Interviewer: What is the target here?

Designer: A RelE/ParE family toxin from an unclassified member of the Alphaproteobacteria, the toxin half of a bacterial toxin-antitoxin pair. The sequence may be only one domain of the protein. The binder is a nanobody, a single antibody domain of 116 residues. Both are numbered sequentially along the chains shown.

Interviewer: Here are the two starting sequences.
Target: MTSVRWTHSARRDYRNVLEWLNDRNPTAATRTADRIDDRLALLARMPQMGRSGRVEGTRELVISRTRYLVVYRFEETTDQILIVRLLHGAQRWPPG
Starting nanobody: EVQLVESGGGLVQAGGSLRLFCAASGFTVSGLNMAWLRQAPGKRREWVALISSDDSTYYADSVKDRFTISRDNAKNTVSLQMNSLKPEDTAIYFCARITRSGGLLWGQGTQVTVSS

Here is the predicted structure of the unmutated complex.
């Protein structure tokens, strides 16, 4: 099974998303967390699941029924996934 | 008793089409993460296509735009439509259920052979 690691930025992205949602709608926060975790479990099985990313060397996985997008790299030689960012649809990517 | 049975494999010429079927018993395929994998001789089993719990579909780069995964809840089956087949698609194809923990339940597979 492919290992999944998170950049510091991606961990911060995830925390910020959940904090923002919990402040406004705790039920939506729980549902969003569950959807993200489910998709990441699938991604660990199917690393090519995401589309080719806008930044070279990355792939992008849309989290269905949410406005969130996971940006990741898949390193075939080490069988590792690195989660680079978790973005809301209104956020710029790549940064200017 | 939980079981997946694949069918529809066979010999086909390059450029041809084939449709695989996966019949589930002991559980319903509706709302589950289901996948097709394949294994060519001497190679590791590789992912081909996925239909997620919300019916979103995903494909390996090598089969994108040629293969289509779909679900038939009435017949309790998952299918894989394979178009524009290449000799590199020759493999045993397995249907799999992906559990919430990421585990796999899969069948015995069906052979697809694509001649040049």
């Amino acid at each position: 099974m492919t290992s999944v690691r998170w950049t510091h930025s991606a961990r911060r992205d995830y925390r910020n998303v959940l904090e923002w949602l919990n402040d406004r709608n705790p039920t939506a926060a729980t549902r969003t967390a569950d959807r993200i975790d489910d998709r990441l479990a699938l991604l660990a099985r199917m690393p090519q699941m995401g589309r080719s990313g806008r930044v070279e060397g990355t792939r992008e996985l849309v989290i269905s029924r949410t406005r969130y997008l996971v940006v990741y790299r898949f390193e075939e030689t080490t069988d590792q996934i690195l989660i680079v960012r978790l973005l809301h649809g209104a956020q710029r990517w790549p940064p200017g | 008793e939980v079981q997946l049975v694949e069918s529809g494999g066979g010999l086909v010429q390059a450029g041809g089409s084939l449709r695989l079927f996966c019949a589930a018993s002991g559980f319903t395929v509706s709302g589950l993460n289901m996948a097709w994998l394949r294994q060519a001789p001497g190679k590791r089993r590789e992912w081909v296509a996925l239909i997620s719990s919300d019916d979103s579909t995903y494909y390996a780069d090598s089969v994108k735009d040629r293969f289509t995964i779909s679900r038939d809840n009435a017949k309790n089956t998952v299918s894989l439509q394979m178009n524009s087949l290449k000799p590199e698609d020759t493999a045993i194809y397995f249907c799999a259920r992906i559990t919430r923990s990421g585990g796999l339940l899969w069948g015995q597979g069906t052979q697809v052979t694509v001649s040049s």
What does the site look like?

Designer: It is crowded with charge. One helix carries the acids Asp34, Asp37 and Asp38 among the bases Arg35, Arg39 and Arg45, and Arg59 and Arg65 lie nearby. Between them is a greasy patch: Leu42, Met46, Met49 and Leu61. The starting nanobody sets Leu50 and Tyr58 on that patch and pairs its Asp54 with the target's Arg39. Keep in mind that the structures and binding outcomes we discuss are all computed; none has been measured.

Interviewer: The first round changes a CDR1 residue. Would N33R be a gain or a loss for predicted binding to the target?

Designer: Neither one; the prediction is about level, and the baseline stays as it is. Asn33 packs against the target's Leu42. Arg33 has no steady contact, and the whole pose shifts, so the two interfaces can't be compared residue by residue. Perhaps a long, charged side chain suits the greasy Leu42 poorly, but the contacts don't settle it.

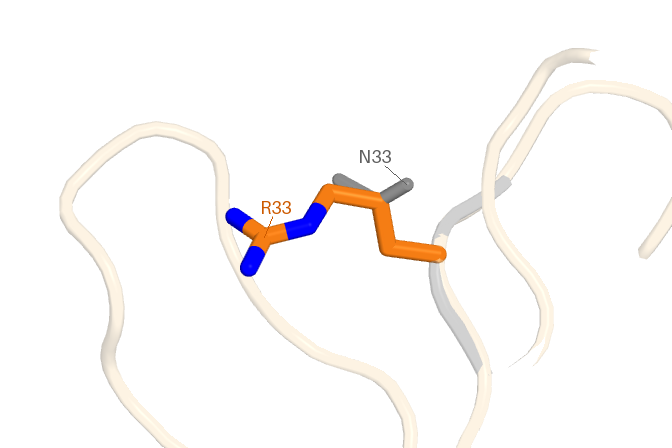
Close-up of N33R with the old binder laid onto the new pose, the old side chain in gray and the new one in orange; no target residue (blue) is close enough to be drawn. These views use one predicted model apiece and draw its polar contacts as dashes; the text follows the consensus of the predictions, so the two can differ.

Interviewer: Next, CDR3. Judge the G103D variant: does predicted binding to the target drop?

Designer: No, it holds steady, and the baseline is unchanged. Gly103 only grazes the target's Arg45, and Asp103 does the same. An acid near an arginine sounds promising, but no salt bridge forms in the model, which probably explains the flat result.

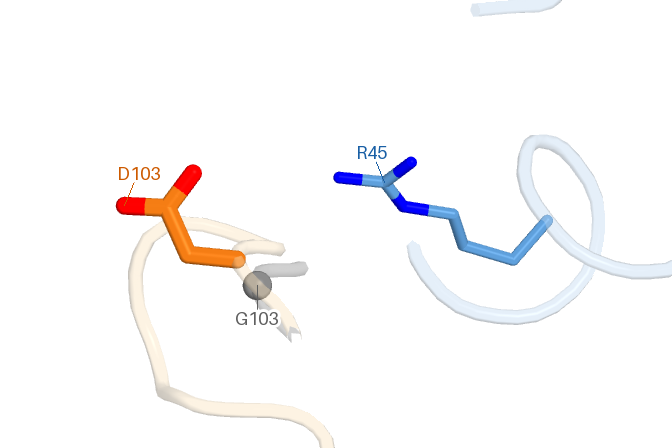
Close-up of G103D, with the target's Arg45 drawn.

Interviewer: Then Y59F, at the end of CDR2. Is this variant predicted to strengthen or weaken binding to the target?

Designer: Neither; predicted binding stays about the same, and the edit isn't carried forward. Tyr59 sits at the rim, just touching the target's Gln48. Phe59 touches Gln48 and Met46 just as lightly. The edit removes only a hydroxyl, and that hydroxyl seems to do little here.

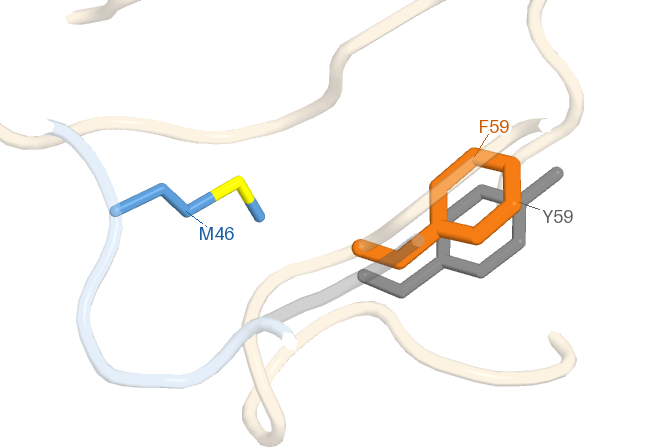
Close-up of Y59F, with the target's Met46 drawn.

Interviewer: Now a double edit, D54Q/L104E, one change in CDR2 and one in CDR3. Can you tell me whether it improves or worsens predicted binding?

Designer: Neither; it looks neutral, so the baseline stands. Asp54 has a salt bridge with the target's Arg39 and a hydrogen bond to Ser64; Gln54 keeps only a hydrogen bond to Arg39. At the other position, Leu104 packs on Arg45, while Glu104 forms a salt bridge with it. Tyr58 also stops packing on Leu61. One charge pair goes and another arrives, which may be why the total barely moves, but the edits aren't tested apart.

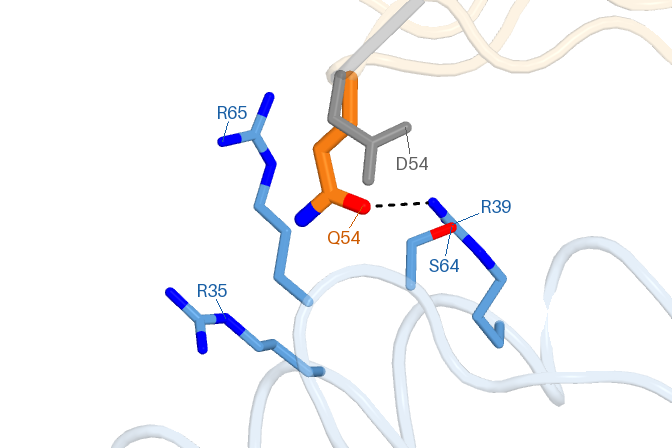
Close-up of D54Q from the D54Q/L104E variant, with the target's Arg35, Arg39, Ser64 and Arg65 drawn.

Interviewer: On to the middle of the greasy patch. Does L50F sacrifice predicted binding strength?

Designer: Yes, strength is sacrificed, and by a large margin, so Leu50 stays. This CDR2 leucine packs on the target's Leu42 and Met49. With Phe50 the model doesn't settle on a reliable arrangement, so there are no new contacts to read. Phenylalanine is just as greasy but bulkier, so size is the likelier problem.

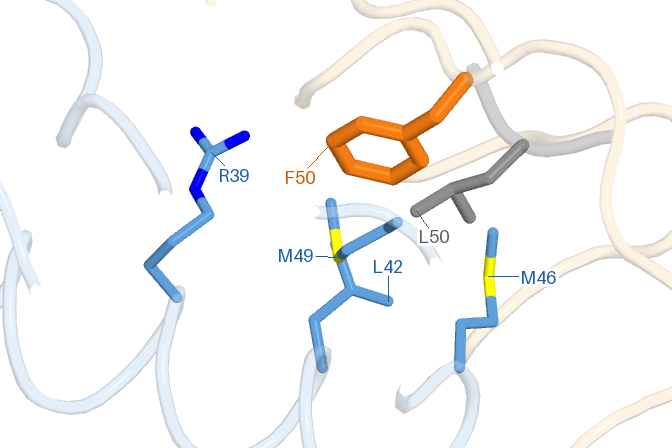
Close-up of L50F, with the target's Arg39, Leu42, Met46 and Met49 drawn.

Interviewer: Another pair in CDR2, D54Q/Y59W. True or false: this variant is predicted to bind the target less tightly than the baseline does.

Designer: True, it is predicted to bind less tightly. The loss is plain, and neither edit is kept. In the baseline, Asp54 holds Arg39 and Ser64, while Tyr59 only brushes Gln48. The variant gives no dependable pose. Losing the negative charge at 54 may hurt, and so may the bulk of Trp59; this round can't divide the blame.

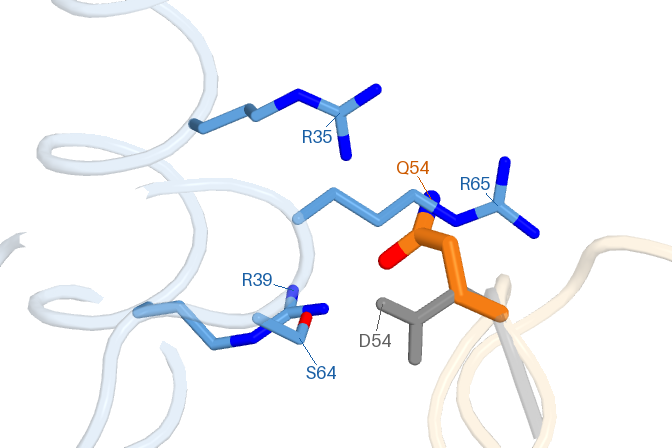
Close-up of D54Q from the D54Q/Y59W variant, laid onto the earlier design's pose, with the target's Arg35, Arg39, Ser64 and Arg65 drawn.

Interviewer: Staying in CDR2, would S56D be a gain or a loss for predicted binding to the target?

Designer: A gain, and a plain one; S56D joins the baseline. Ser56 has only a light touch on the target's Ser64. Asp56 makes a hydrogen bond to Ser64 and a salt bridge with Arg39. The likely reason is charge: a second acid beside Asp54 suits an arginine-rich corner.

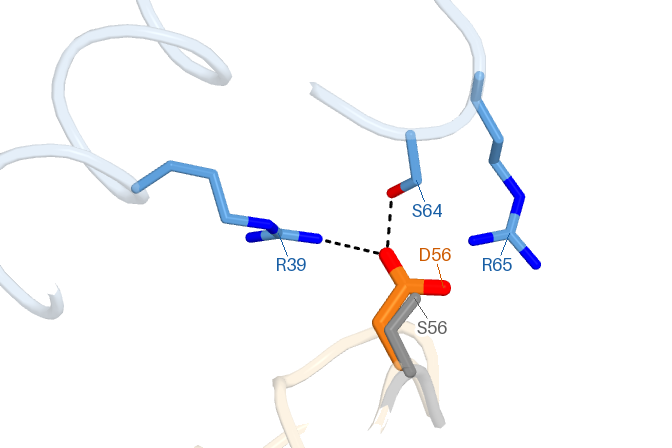
Close-up of S56D, with the target's Arg39, Ser64 and Arg65 drawn.

Interviewer: With Asp56 in place, judge the S52F variant, also in CDR2: does predicted binding to the target drop?

Designer: Yes, it drops, and heavily. The baseline keeps Ser52, which hydrogen-bonds to the target's Arg39. Phe52 yields no trustworthy pose. Its side chain can't make that hydrogen bond and is far larger, and either could be the cause.

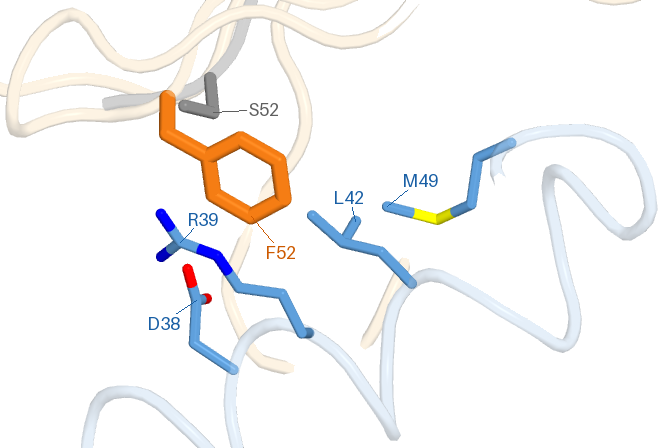
Close-up of S52F, with the target's Asp38, Arg39, Leu42 and Met49 drawn.

Interviewer: Back to CDR3. Is the T99I variant predicted to strengthen or weaken binding to the target?

Designer: Predicted to strengthen it, plainly, and T99I is carried forward. Thr99 has no steady contact with the target. Ile99 itself only skims Arg45, but its neighbor Ile98 now packs on that arginine. A greasier loop may settle better there, though such small changes in contact don't fully explain the gain.

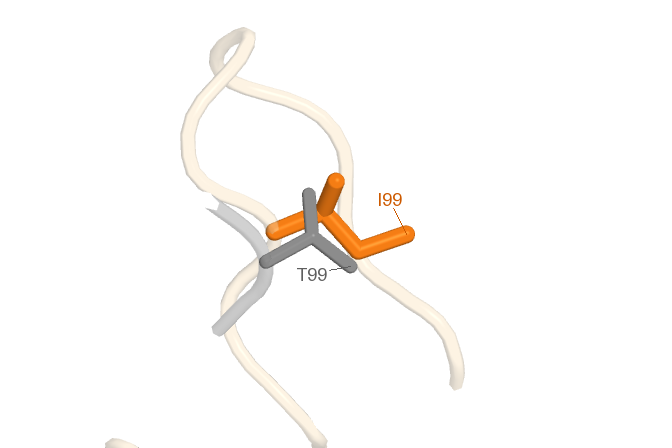
Close-up of T99I, with no target residue close enough to be drawn.

Interviewer: Now D56Y, replacing the aspartate that came in earlier. Can you tell me whether it improves or worsens predicted binding?

Designer: Worsens it, by a large margin, so Asp56 remains. Tyr56 packs on the target's Ser64 but gives up the salt bridge with Arg39. Asp54 picks up a hydrogen bond to Ser64, yet other contacts go: Leu50 on Met46, Tyr58's hydrogen bond to Arg39, and Ile98 on Arg45. Tyrosine carries no negative charge to offer the arginine, which is probably the root of it.

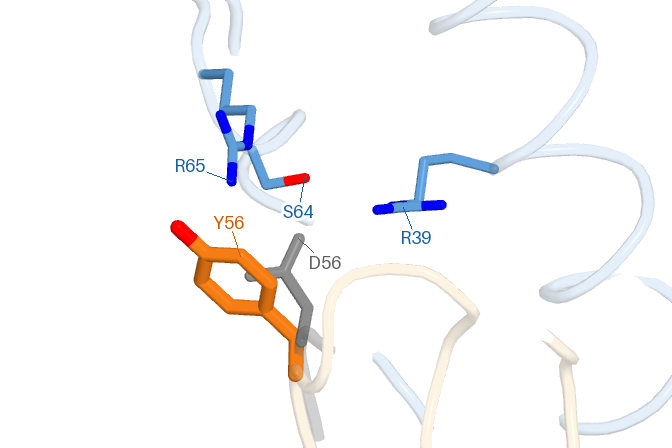
Close-up of D56Y, with the target's Arg39, Ser64 and Arg65 drawn.

Interviewer: A double edit to histidine next, N33H/S53H, in CDR1 and CDR2. Does it sacrifice predicted binding strength?

Designer: No, strength improves. It is a plain gain, and both histidines enter the baseline. Asn33 packs on the target's Leu42; His33 keeps that packing and adds a hydrogen bond to Asp38. His53 stays marginal, lightly touching Asp38 as Ser53 does, and now Arg39 too. Ile98 loses its packing on Leu42. Histidine can both pack and hydrogen-bond, which may suit a spot between a leucine and an acid, but the two edits are never separated.

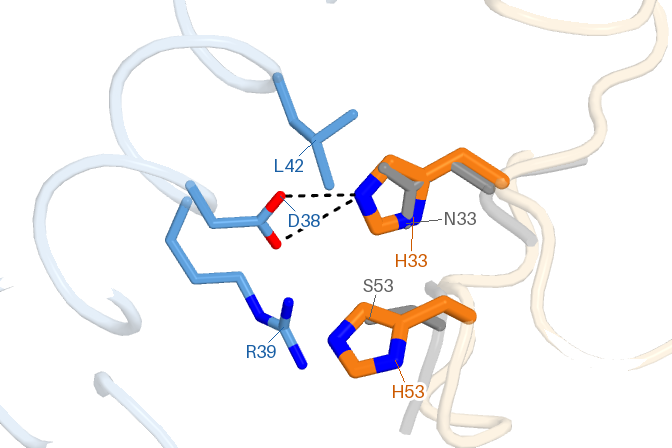
Close-up of N33H/S53H, with the target's Asp38, Arg39 and Leu42 drawn.

Interviewer: Position 50 again, this time with a smaller residue. True or false: the L50A variant is predicted to bind the target less tightly than the baseline does.

Designer: True, it is predicted to bind much less tightly, and Leu50 stays. The leucine packs on the target's Leu42 and Met46; Ala50 just reaches Met46. Ser52 also loses its hydrogen bond to Arg39, while His33 gains packing on Asp38. Alanine probably offers too little greasy surface. Since the larger phenylalanine fails as well, leucine's size looks about right.

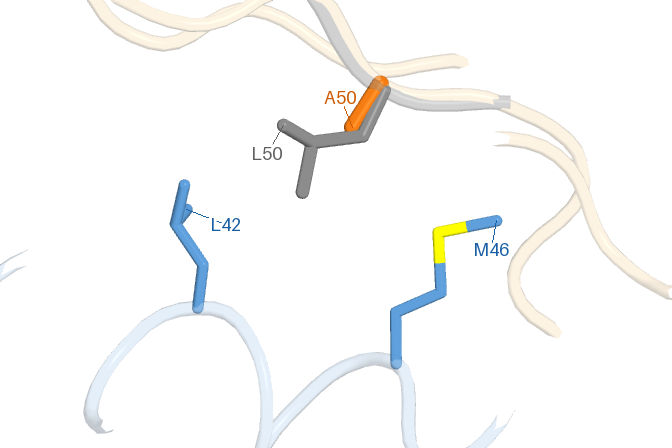
Close-up of L50A, with the target's Leu42 and Met46 drawn.

Interviewer: And Y58S, in CDR2: would it be a gain or a loss for predicted binding to the target?

Designer: A loss, and a large one; Tyr58 is retained. It packs on the target's Met49 and Leu61 and hydrogen-bonds to Arg39. With Ser58 the model finds no convincing pose. Serine is polar but lacks the aromatic ring, so the lost packing is a reasonable suspect.

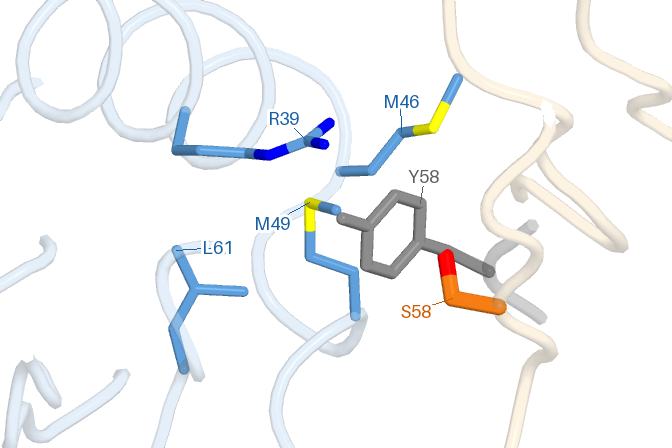
Close-up of Y58S, with the target's Arg39, Met46, Met49 and Leu61 drawn.

Interviewer: Judge the S52Y/G102W variant, which enlarges one residue in CDR2 and one in CDR3: does predicted binding to the target drop?

Designer: Yes, it drops a long way, and neither edit is kept. Ser52 hydrogen-bonds to the target's Arg39, and Gly102 makes a backbone hydrogen bond to Arg45. The variant has no pose worth reading. Two small residues become large aromatics, so crowding is a fair guess, but the pair can't show which one matters more.

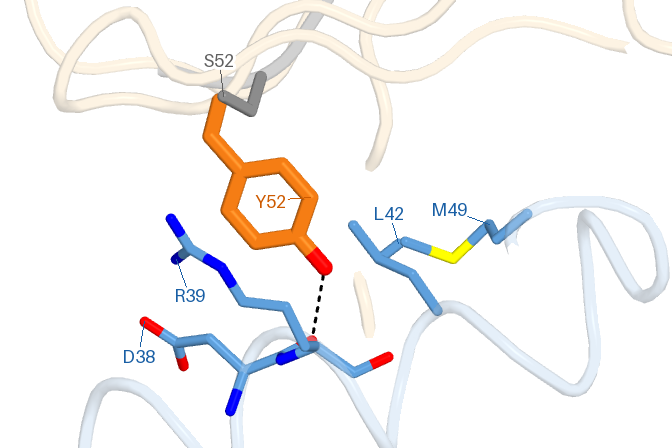
Close-up of S52Y from the S52Y/G102W variant, with the target's Asp38, Arg39, Leu42 and Met49 drawn.

Interviewer: G103D returns, now on a baseline with His33, His53, Asp56 and Ile99. Is it predicted to strengthen or weaken binding to the target?

Designer: Neither; predicted binding stays about the same, so Gly103 stays. As before, both glycine and aspartate merely graze the target's Arg45. The acid still forms no salt bridge from this position, which fits the flat result.

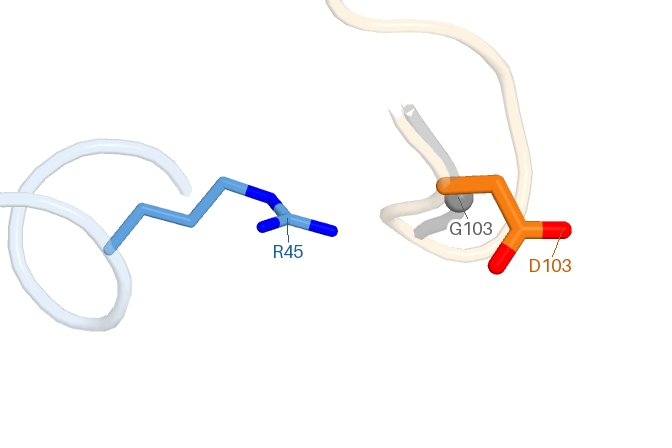
Close-up of G103D on the later baseline, with the target's Arg45 drawn.

Interviewer: One position along, can you tell me whether L104D improves or worsens predicted binding?

Designer: Improves it, plainly, and the edit is adopted. In this baseline Leu104 has only a faint contact with the target's Arg45; Asp104 forms a salt bridge with it. The rest of CDR3 shifts too: Ile98 packs on Leu42 again, Arg100 forms a salt bridge with Asp34, and a backbone hydrogen bond to Arg45 passes from Gly102 to Ile99. Opposite charge at Arg45 is the simplest explanation.

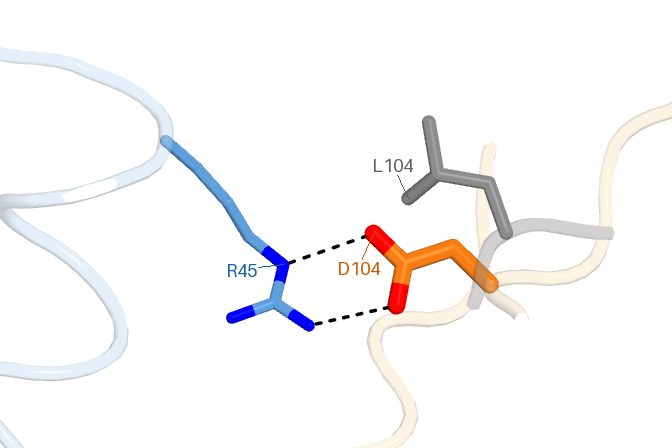
Close-up of L104D, with the target's Arg45 drawn.

Interviewer: So where does the design end up?

Designer: That last variant is the overall best, predicted to bind far better than the starting nanobody. It carries N33H, S53H, S56D, T99I and L104D.
Final nanobody: EVQLVESGGGLVQAGGSLRLFCAASGFTVSGLHMAWLRQAPGKRREWVALISHDDDTYYADSVKDRFTISRDNAKNTVSLQMNSLKPEDTAIYFCARIIRSGGDLWGQGTQVTVSS

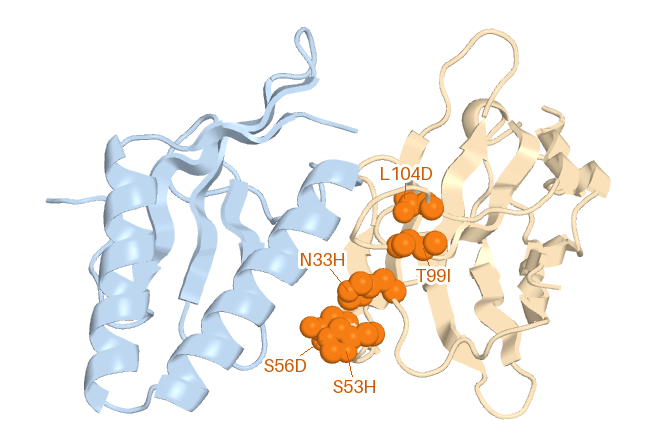
The whole final complex, with the target in pale blue, the binder in pale orange, and the side chains that differ from the start as orange spheres.

Interviewer: What does this target want from a binder?

Designer: The predictions favor a greasy center ringed by well-placed charge. At the center, position 50 wants leucine, since both phenylalanine and alanine cost a great deal. Position 58 wants tyrosine, or at least not serine.

Around the target's Arg39, acids do well. Asp56 is a gain over serine, and tyrosine there is a large loss. In the final model Asp54 also has salt bridges with Arg35, Arg39 and Arg65. Its replacement by glutamine is tested only alongside other edits, once neutral and once worse, so keeping the aspartate is sensible rather than proven. Position 52 favors a small serine that hydrogen-bonds to Arg39; phenylalanine fails there, and tyrosine fails in a pair.

In CDR3, an acid at 104 can pair with Arg45, and aspartate is the version that gains on its own. One residue earlier, at 103, an acid changes nothing, so reach matters as much as charge. Isoleucine at 99 helps, for reasons the contacts only partly show. Arg100 meets the acids Asp34 and Asp38 in the final model, though it is never varied.

At 33, histidine looks useful against Asp38 and Leu42, but its gain is shared with His53, and arginine brings none.

What to avoid is bulk at 50 or 52, losing the packing at 50 or 58, and giving up negative charge beside the arginines. One loose end is the binder's Lys64, which sits near the target's Arg59 with the same charge; no round tests a change there.